The target is a Sigma-70-like protein from Dinghuibacter.

Target sequence: MKERNTHLLDVADVPEDTLISLMKAGETKAYRYFFWEYADYVNTLAHSLLSNPEDAQVVMQQIMRDVWTKRKTSWLKAPLKPFLYREVYRQCQPFLEGKRRASLLGRLFRP

Starting binder, a 75-residue minibinder: MSSKSDKKTRKKLKKILDLLFKLIEKGDFKKIRKLKKKYKGDKVIYLLLLTLVSVFEDDKLSNGDGEDSEEDEED

Predicted complex (target, then binder):
């Protein structure tokens, strides 16, 4: 088994570019580190924008999923906190606009 | 700056996260779901488990996605 600097994931202060490169290489240990460092940040941001906690949980889960599934694209960028803030804001928009909830407003509202 | 209580809680969460990722690497999602049920009463651990299950069970296609990722053939 080749080690691809995954030992760095067991120490603090992994550089963000190294973390991103390891995730692009498919290292689940890198995603573990990312999850540990950023999941609470993403969750807190989503809850700050959406009053419905179930909606905020969907956004948080979708963003954490996107980080892994889109890791090989140019979508995932350092610096990670500003990037994640923008993504939380962007993915919250459908809930704020009522599109994602498609709730009573989407079924009953007629101009 | 961190308190001793915060460090102990972080170490516990890190150990559980490490265990979950070991099970993910083996593809043992049945055991991961068992852990989800086991920790249902711990809000922090439960949110962690819900998120990881969502990421990796829904993301099976990514496991075979174009890189030297292992095929998901653990039938």
């Amino acid at each position: 088994m080749k080690e691809r600097n995954t030992h760095l994931l067991d120490v603090a202060d992994v550089p963000e570019d190294t973390l991103i490169s390891l995730m692009k290489a498919g290292e689940t240990k890198a995603y573990r580190y990312f999850f540990w460092e950023y999941a609470d940040y993403v969750n807190t941001l989503a809850h700050s924008l959406l009053s419905n906690p179930e909606d905020a949980q969907v956004v948080m889960q979708q963003i954490m999923r996107d980080v892994w599934t889109k890791r090989k694209t140019s979508w995932l960028k350092a610096p990670l906190k500003p990037f994640l803030y923008r993504e939380v804001y962007r993915q919250c928009q459908p809930f704020l606009e009522g599109k994602r909830r498609a709730s009573l407003l989407g079924r009953l509202f007629r101009p | 700056m961190s308190s001793k209580s915060d460090k102990k809680t972080r170490k516990k969460l890190k150990k559980i996260l490490d265990l979950l990722f070991k099970l993910i690497e083996k593809g043992d999602f049945k055991k991961i779901r068992k852990l989800k049920k086991k920790y249902k009463g711990d809000k922090v651990i439960y949110l962690l488990l819900l998120t990881l299950v969502s990421v990796f069970e829904d993301d099976k296609l990514s496991n075979g996605d174009g890189e030297d990722s292992e095929e998901d053939e653990e039938d």

Every structure and effect described here comes from comparing computed models of the complex, and none has been measured.

## Mutant 1: K14F+D58Y

If the binder is edited by K14F+D58Y, it is predicted to bind the target less strongly. In the starting design, our first template, K14 on helix 1 lies against the target's W36, and loop residue D58 rests on the target's R65. Both edits trade a charge for an aromatic ring, which could in principle stack on those partners. The mutant has no reliable docked structure, so we cannot see which edit causes trouble.

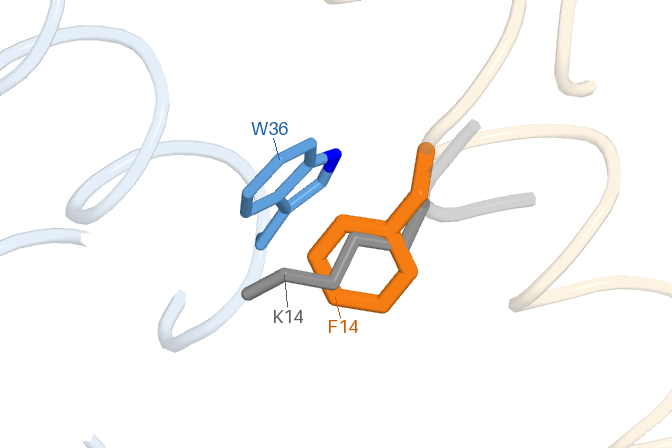
K14F beside the target's W36, with the old side chain in gray, the new one in orange and the target's residues in blue. Dashes in these pictures mark polar contacts in a single prediction; some don't hold up in repeat predictions, and the text doesn't count them.

## Mutant 2: L17V+L47Q

With L17V+L47Q, the predicted interaction is essentially undisturbed. The template's L17, on helix 1, sits against the target's R32 and W36, while L47, on helix 3, meets the target's Q57. Valine shortens the first side chain and glutamine makes the second polar. The model cannot place this mutant with confidence, so the tie is weak evidence that either edit is harmless. The template stays.

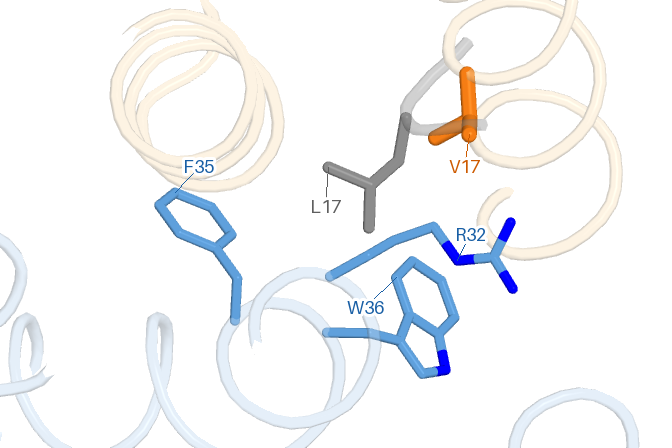
L17V laid onto the template's pose, near the target's R32, F35 and W36.

## Mutant 3: F21Q+F56D

The interface after F21Q+F56D is predicted to be less stable. The binder's F21, on helix 1, covers the target's T28, Y31 and R32, and F56, on helix 3, touches the target's Y31 and W68. The mutant's placement is uncertain, but replacing two rings with polar groups probably removes useful hydrophobic packing around the target's Y31.

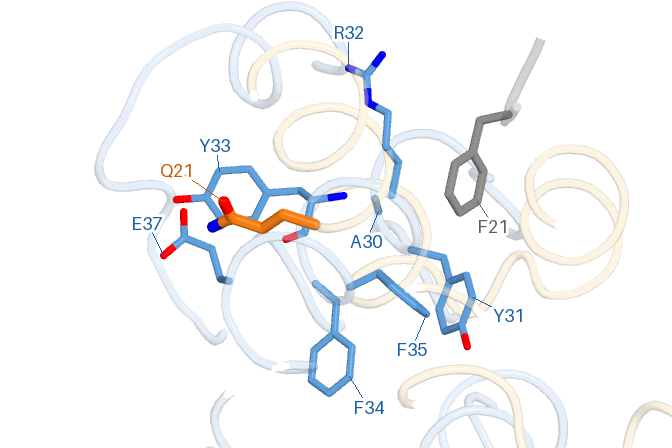
F21Q laid onto the template's pose, with target residues including Y31, R32 and F35.

## Mutant 4: L17V+D59L

L17V+D59L hurts binding in the prediction. Valine again replaces the leucine facing the target's R32 and W36, this time alongside an edit to D59, a binder loop residue that only grazes the target's W68. No trustworthy pose emerges. Since L17V was also part of the earlier tie, suspicion falls on D59L, though L47Q could have masked a cost there.

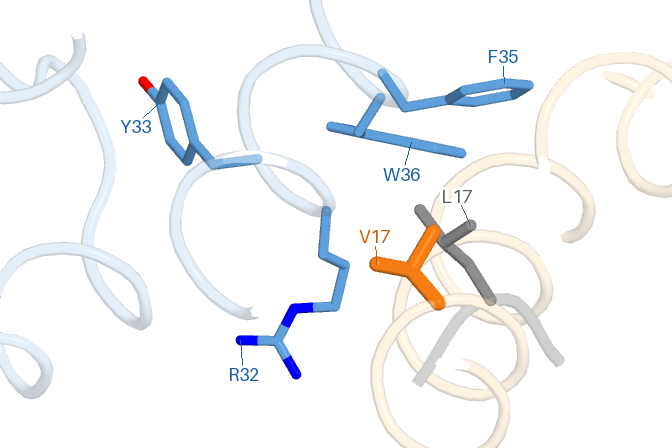
L17V laid onto the template's pose, near the target's R32, Y33, F35 and W36.

## Mutant 5: S3Y

Given S3Y, the binder is expected to hold the target more strongly. S3, in the binder's N-terminal loop, makes no lasting contact, whereas the longer tyrosine just brushes the target's D40. The binder also shifts on the target. Such a light touch hardly explains the gain, which may owe more to the new placement. This mutant becomes the template.

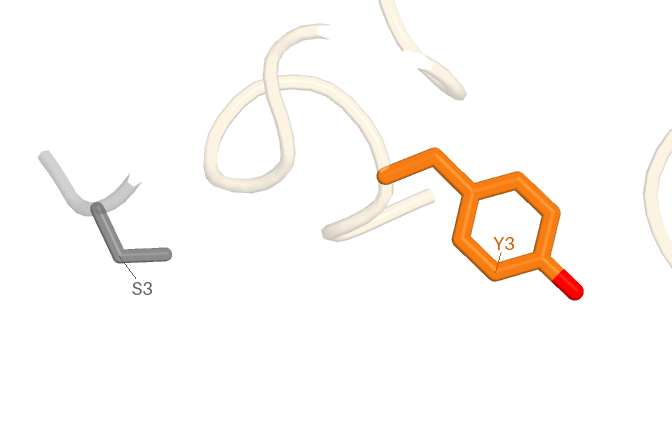
S3Y with the old binder laid onto the new pose, and no target residue close enough to be drawn.

## Mutant 6: F21W+F56M

F21W+F56M undermines the modelled interaction. Tryptophan at binder position 21 keeps the target's T28 and R32 but loses Y31. Methionine at 56 touches the target's T28 and Y31 but lets go of W68. The pose moves, bringing the binder's L47 onto the target's M60 and taking L17 off the target's R32. Both new residues are hydrophobic, so shape seems to matter here as well as greasiness. We keep the S3Y template.

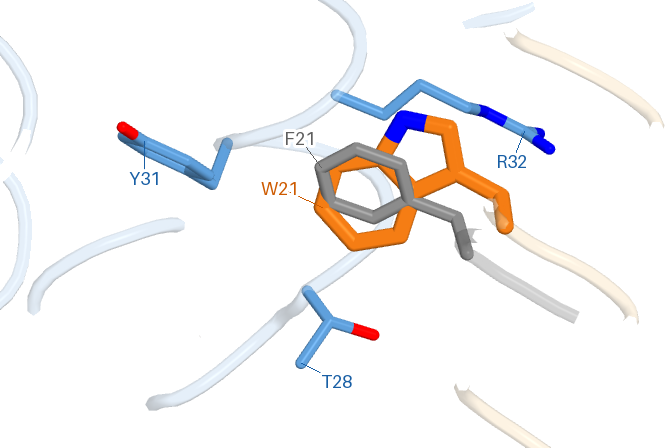
F21W with the target's T28, Y31 and R32.

## Mutant 7: L17G+L52K

After L17G+L52K, the computed interface is far less stable. Glycine removes the side chain that lay on the target's R32 and W36, and it tends to weaken helices. Lysine puts a charge on helix 3 where L52 met the target's F35. Either could be costly, and without a dependable pose we cannot divide the blame.

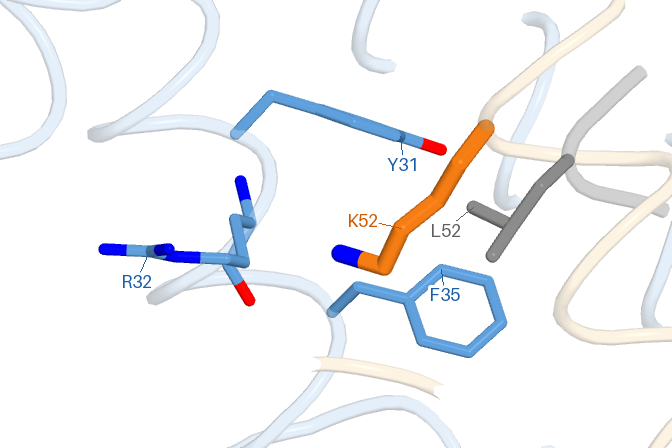
L52K laid onto the template's pose, near the target's Y31, R32 and F35.

## Mutant 8: M1Q+K14R

In the model, M1Q+K14R helps binding. The binder's M1 only skims the target's D40 and N43, while Q1 makes a hydrogen bond to N43 through its backbone. R14 lies on the target's W36 as lysine did, and its flat, charged tip may suit an indole ring better. Neither edit is tried alone, so they share the credit, and both join the template.

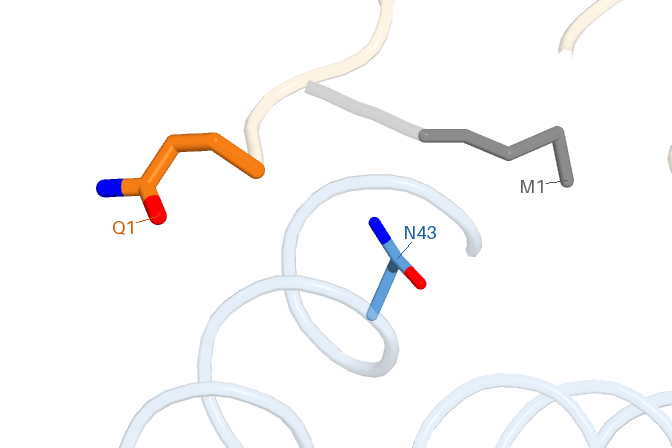
M1Q next to the target's N43, with the old binder laid onto the new pose.

## Mutant 9: R10Q+D59E

If the template receives R10Q+D59E, its predicted grip weakens. On helix 1, Q10 still touches the target's W36, but lacks the positive charge that let arginine attract the ring. In this template the binder's D59 hydrogen-bonds to the target's W68, and the longer E59 finds no stable partner. Either loss could account for the decline, and neither edit is kept.

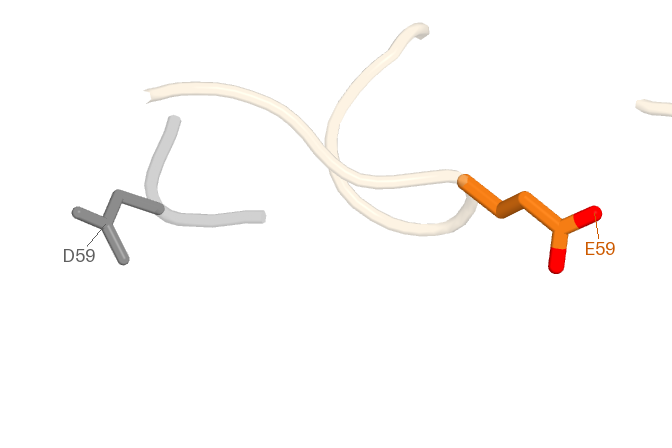
D59E with the old binder laid onto the new pose, and no target residue near enough to show.

## Mutant 10: Y3W+E67K

Y3W+E67K reinforces the predicted interaction. By now the binder's Y3 rests on the target's D40 and N43, with a backbone hydrogen bond to D40. W3 keeps that bond, adds another to D40, and spreads across the target's W36, A39 and D40. The binder's L47 also gains the target's M60 and Q61.

Position 67, in the binder's tail, has no persistent contact before or after. The broader ring is therefore the likelier cause, although the charge reversal could act at a distance. Both edits carry forward.

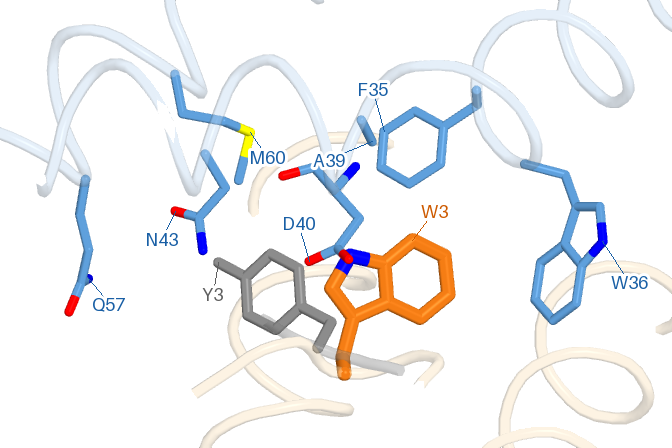
Y3W with target residues including W36, A39, D40 and N43.

## Mutant 11: W3Y+F56M

The modelled complex is much less stable after W3Y+F56M. These edits remove the tryptophan lying over the target's W36, A39 and D40, and the phenylalanine that now spans the target's T28, Y31 and W68. The mutant cannot be docked with confidence. Disturbing two separate aromatic contacts at once may be more than this interface tolerates.

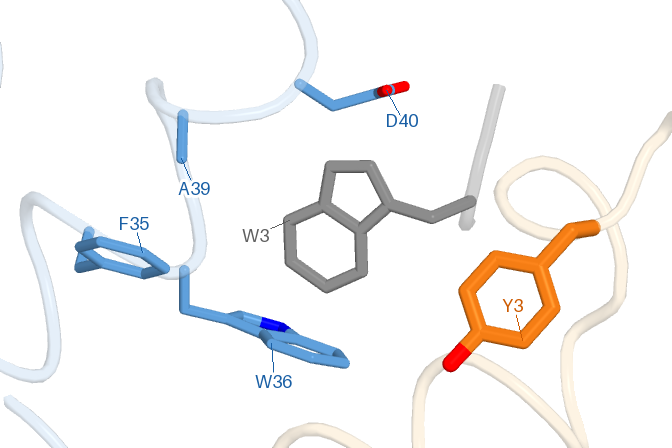
W3Y laid onto the template's pose, near the target's F35, W36, A39 and D40.

## Mutant 12: K4R+F56M

K4R+F56M hurts predicted binding badly. The binder's K4, in the N-terminal loop, rests on the target's W36 and D40 and hydrogen-bonds to the W36 backbone. R4 keeps all this and also reaches the backbone of the target's E37. Meanwhile the pose shifts, and M56 holds none of the contacts F56 had with the target's T28, Y31 and W68. That lost packing looks like the larger problem.

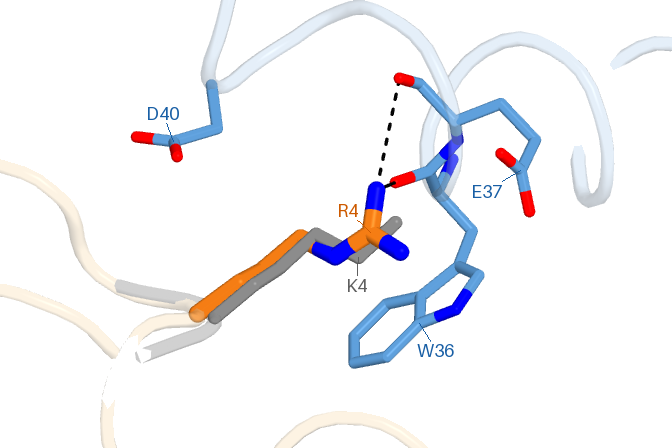
K4R with the target's W36, E37 and D40.

## Mutant 13: K4R

Edited by K4R alone, the binder is expected to bind less strongly. Arginine reproduces lysine's contacts with the target's W36 and D40, so nothing local explains the drop, though farther away the binder's L47 loses the target's M60. The penalty is smaller than in the previous mutant, which suggests that F56M added damage of its own. K4 stays in the template.

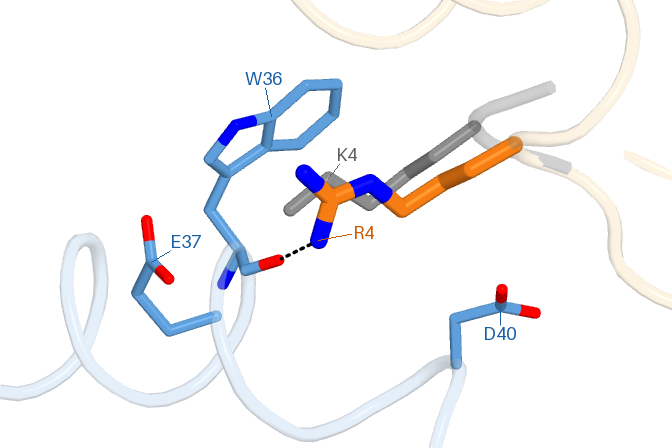
K4R as a single edit, beside the target's W36, E37 and D40.

## Mutant 14: L50K+L52I

With L50K+L52I, the computed interaction is reinforced. Both positions are on the binder's helix 3. Residue 50 only grazes the target's Q61, whether leucine or lysine. L52 touches the target's Y31 and F35, while I52 keeps just F35, and on helix 1 the binder's E25 gains contact with the target's K29.

These contacts do not clearly explain the gain. Lysine may suit the interface's edge, while isoleucine keeps a hydrophobic group against the target's F35. The pair enters the template.

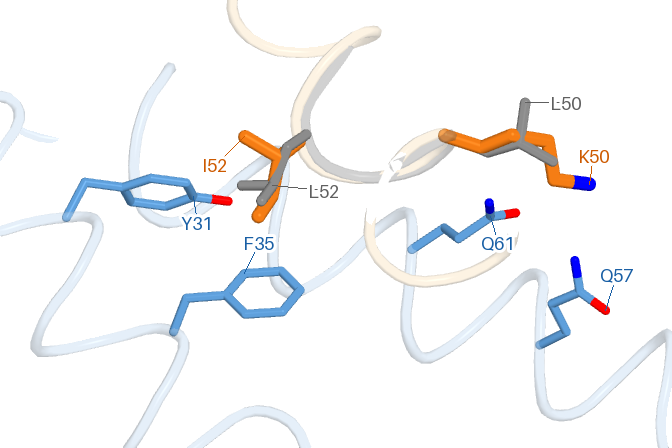
L52I and L50K with the target's Y31, F35, Q57 and Q61.

## Mutant 15: W3Y+F21W

W3Y+F21W leaves an interface that is predicted to be less stable. The binder's Y3 touches the target's N43, giving up the hold W3 had on A39 and D40. W21 keeps the target's T28, Y31 and R32 and adds hydrogen bonds to T28.

Its neighbors pay a price, however: the binder's E25 loses its bond to the target's T28, and L17 comes off the target's R32. An unfavorable approach between the binder's R14 and that same arginine also disappears, evidently without making up the difference. L17 lost this contact in the earlier F21W mutant too, hinting that the larger ring displaces it.

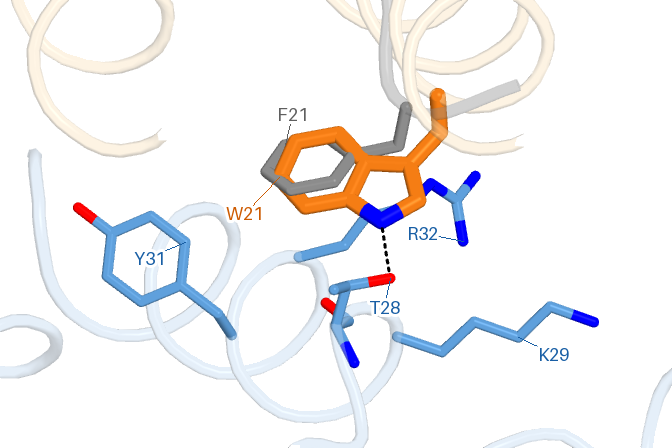
F21W with the target's T28, K29, Y31 and R32.

## Mutant 16: W3Y+F56M

Tried again on the updated template, W3Y+F56M greatly hurts predicted binding. This time there is a pose to read. The binder's Y3 hydrogen-bonds to the target's D40 and lies on D40 and N43, but misses A39. M56 retains the target's Y31 and W68 but loses T28, and the binder's D59 gains packing against W68. These modest changes do not fully explain so large a drop, though both sites lose some ring surface.

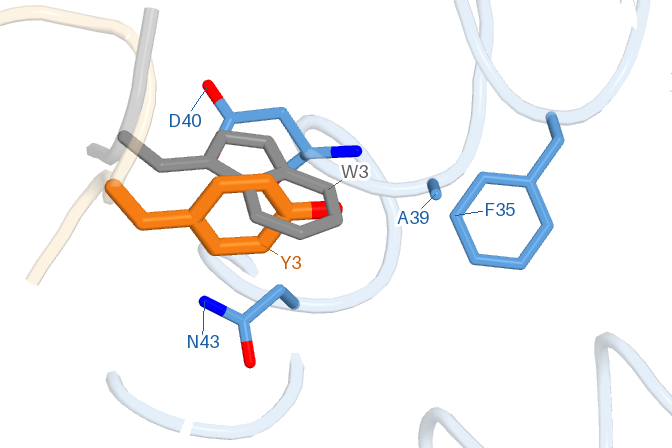
W3Y with the target's F35, A39, D40 and N43.

## Mutant 17: R14W+F21L

If the binder is edited by R14W+F21L, it is predicted to bind far less strongly. Tryptophan removes the positive charge that sat close to the target's R32, but that charge also lay against the target's W36. Leucine offers less flat surface than F21 to the target's T28, Y31 and R32. No convincing pose is found, and either edit could be responsible.

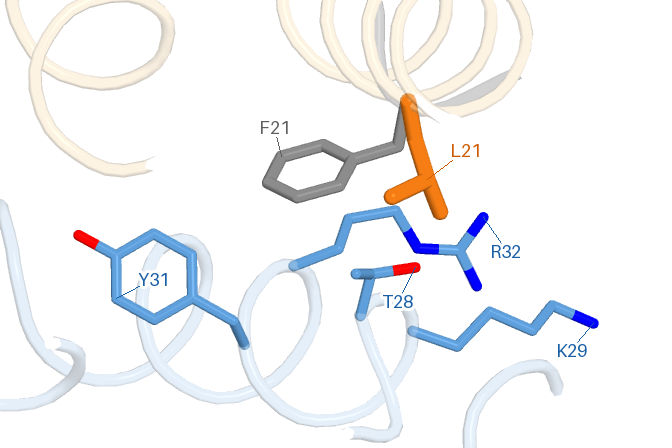
F21L laid beside the target's T28, K29, Y31 and R32.

## What this target wants

The best design is mutant 14, which carries M1Q+S3W+K14R+L50K+L52I+E67K relative to the start. Its interface is modelled with confidence, and its predicted binding is far better than the starting binder's.

Final sequence: QSWKSDKKTRKKLRKILDLLFKLIEKGDFKKIRKLKKKYKGDKVIYLLLKTIVSVFEDDKLSNGDGKDSEEDEED

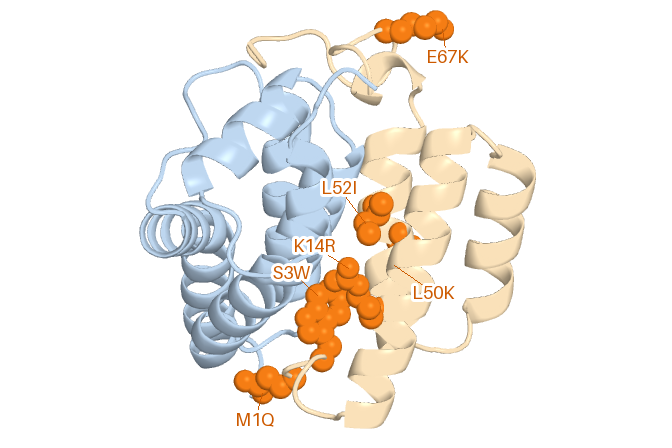
The final complex, with the target in pale blue, the binder in pale orange and the side chains that differ from the start as orange spheres.

The predictions favor a hydrophobic center covering the target's Y31, F35, W36 and W68. On the binder, that means phenylalanine at 21 and 56, with aliphatic side chains at 17, 47, 48, 52 and 55. Every mutant that replaces either phenylalanine fares worse, even with a hydrophobic substitute, although each also carries a second edit.

Around the target's W36, A39 and D40, the models prefer tryptophan at binder position 3, lysine at 4, and long, positively charged side chains at 10 and 14. Polar contacts complete the interface: the binder's D18 forms a salt bridge with the target's R32, and its S2, E25, T51 and S54 hydrogen-bond to the target's D40, T28, Q61 and R65, respectively. These partners were never edited, so their support comes from the structure alone.

The predictions argue against arginine at binder position 4 and, less directly because the edits came in pairs, against an aromatic ring at 14, glycine at 17, a charge at 52 or 56, and replacing D59. They favor preserving the fit of the central packing and extending it at the edges, since an extra hydrogen bond does not reliably make up for packing lost elsewhere.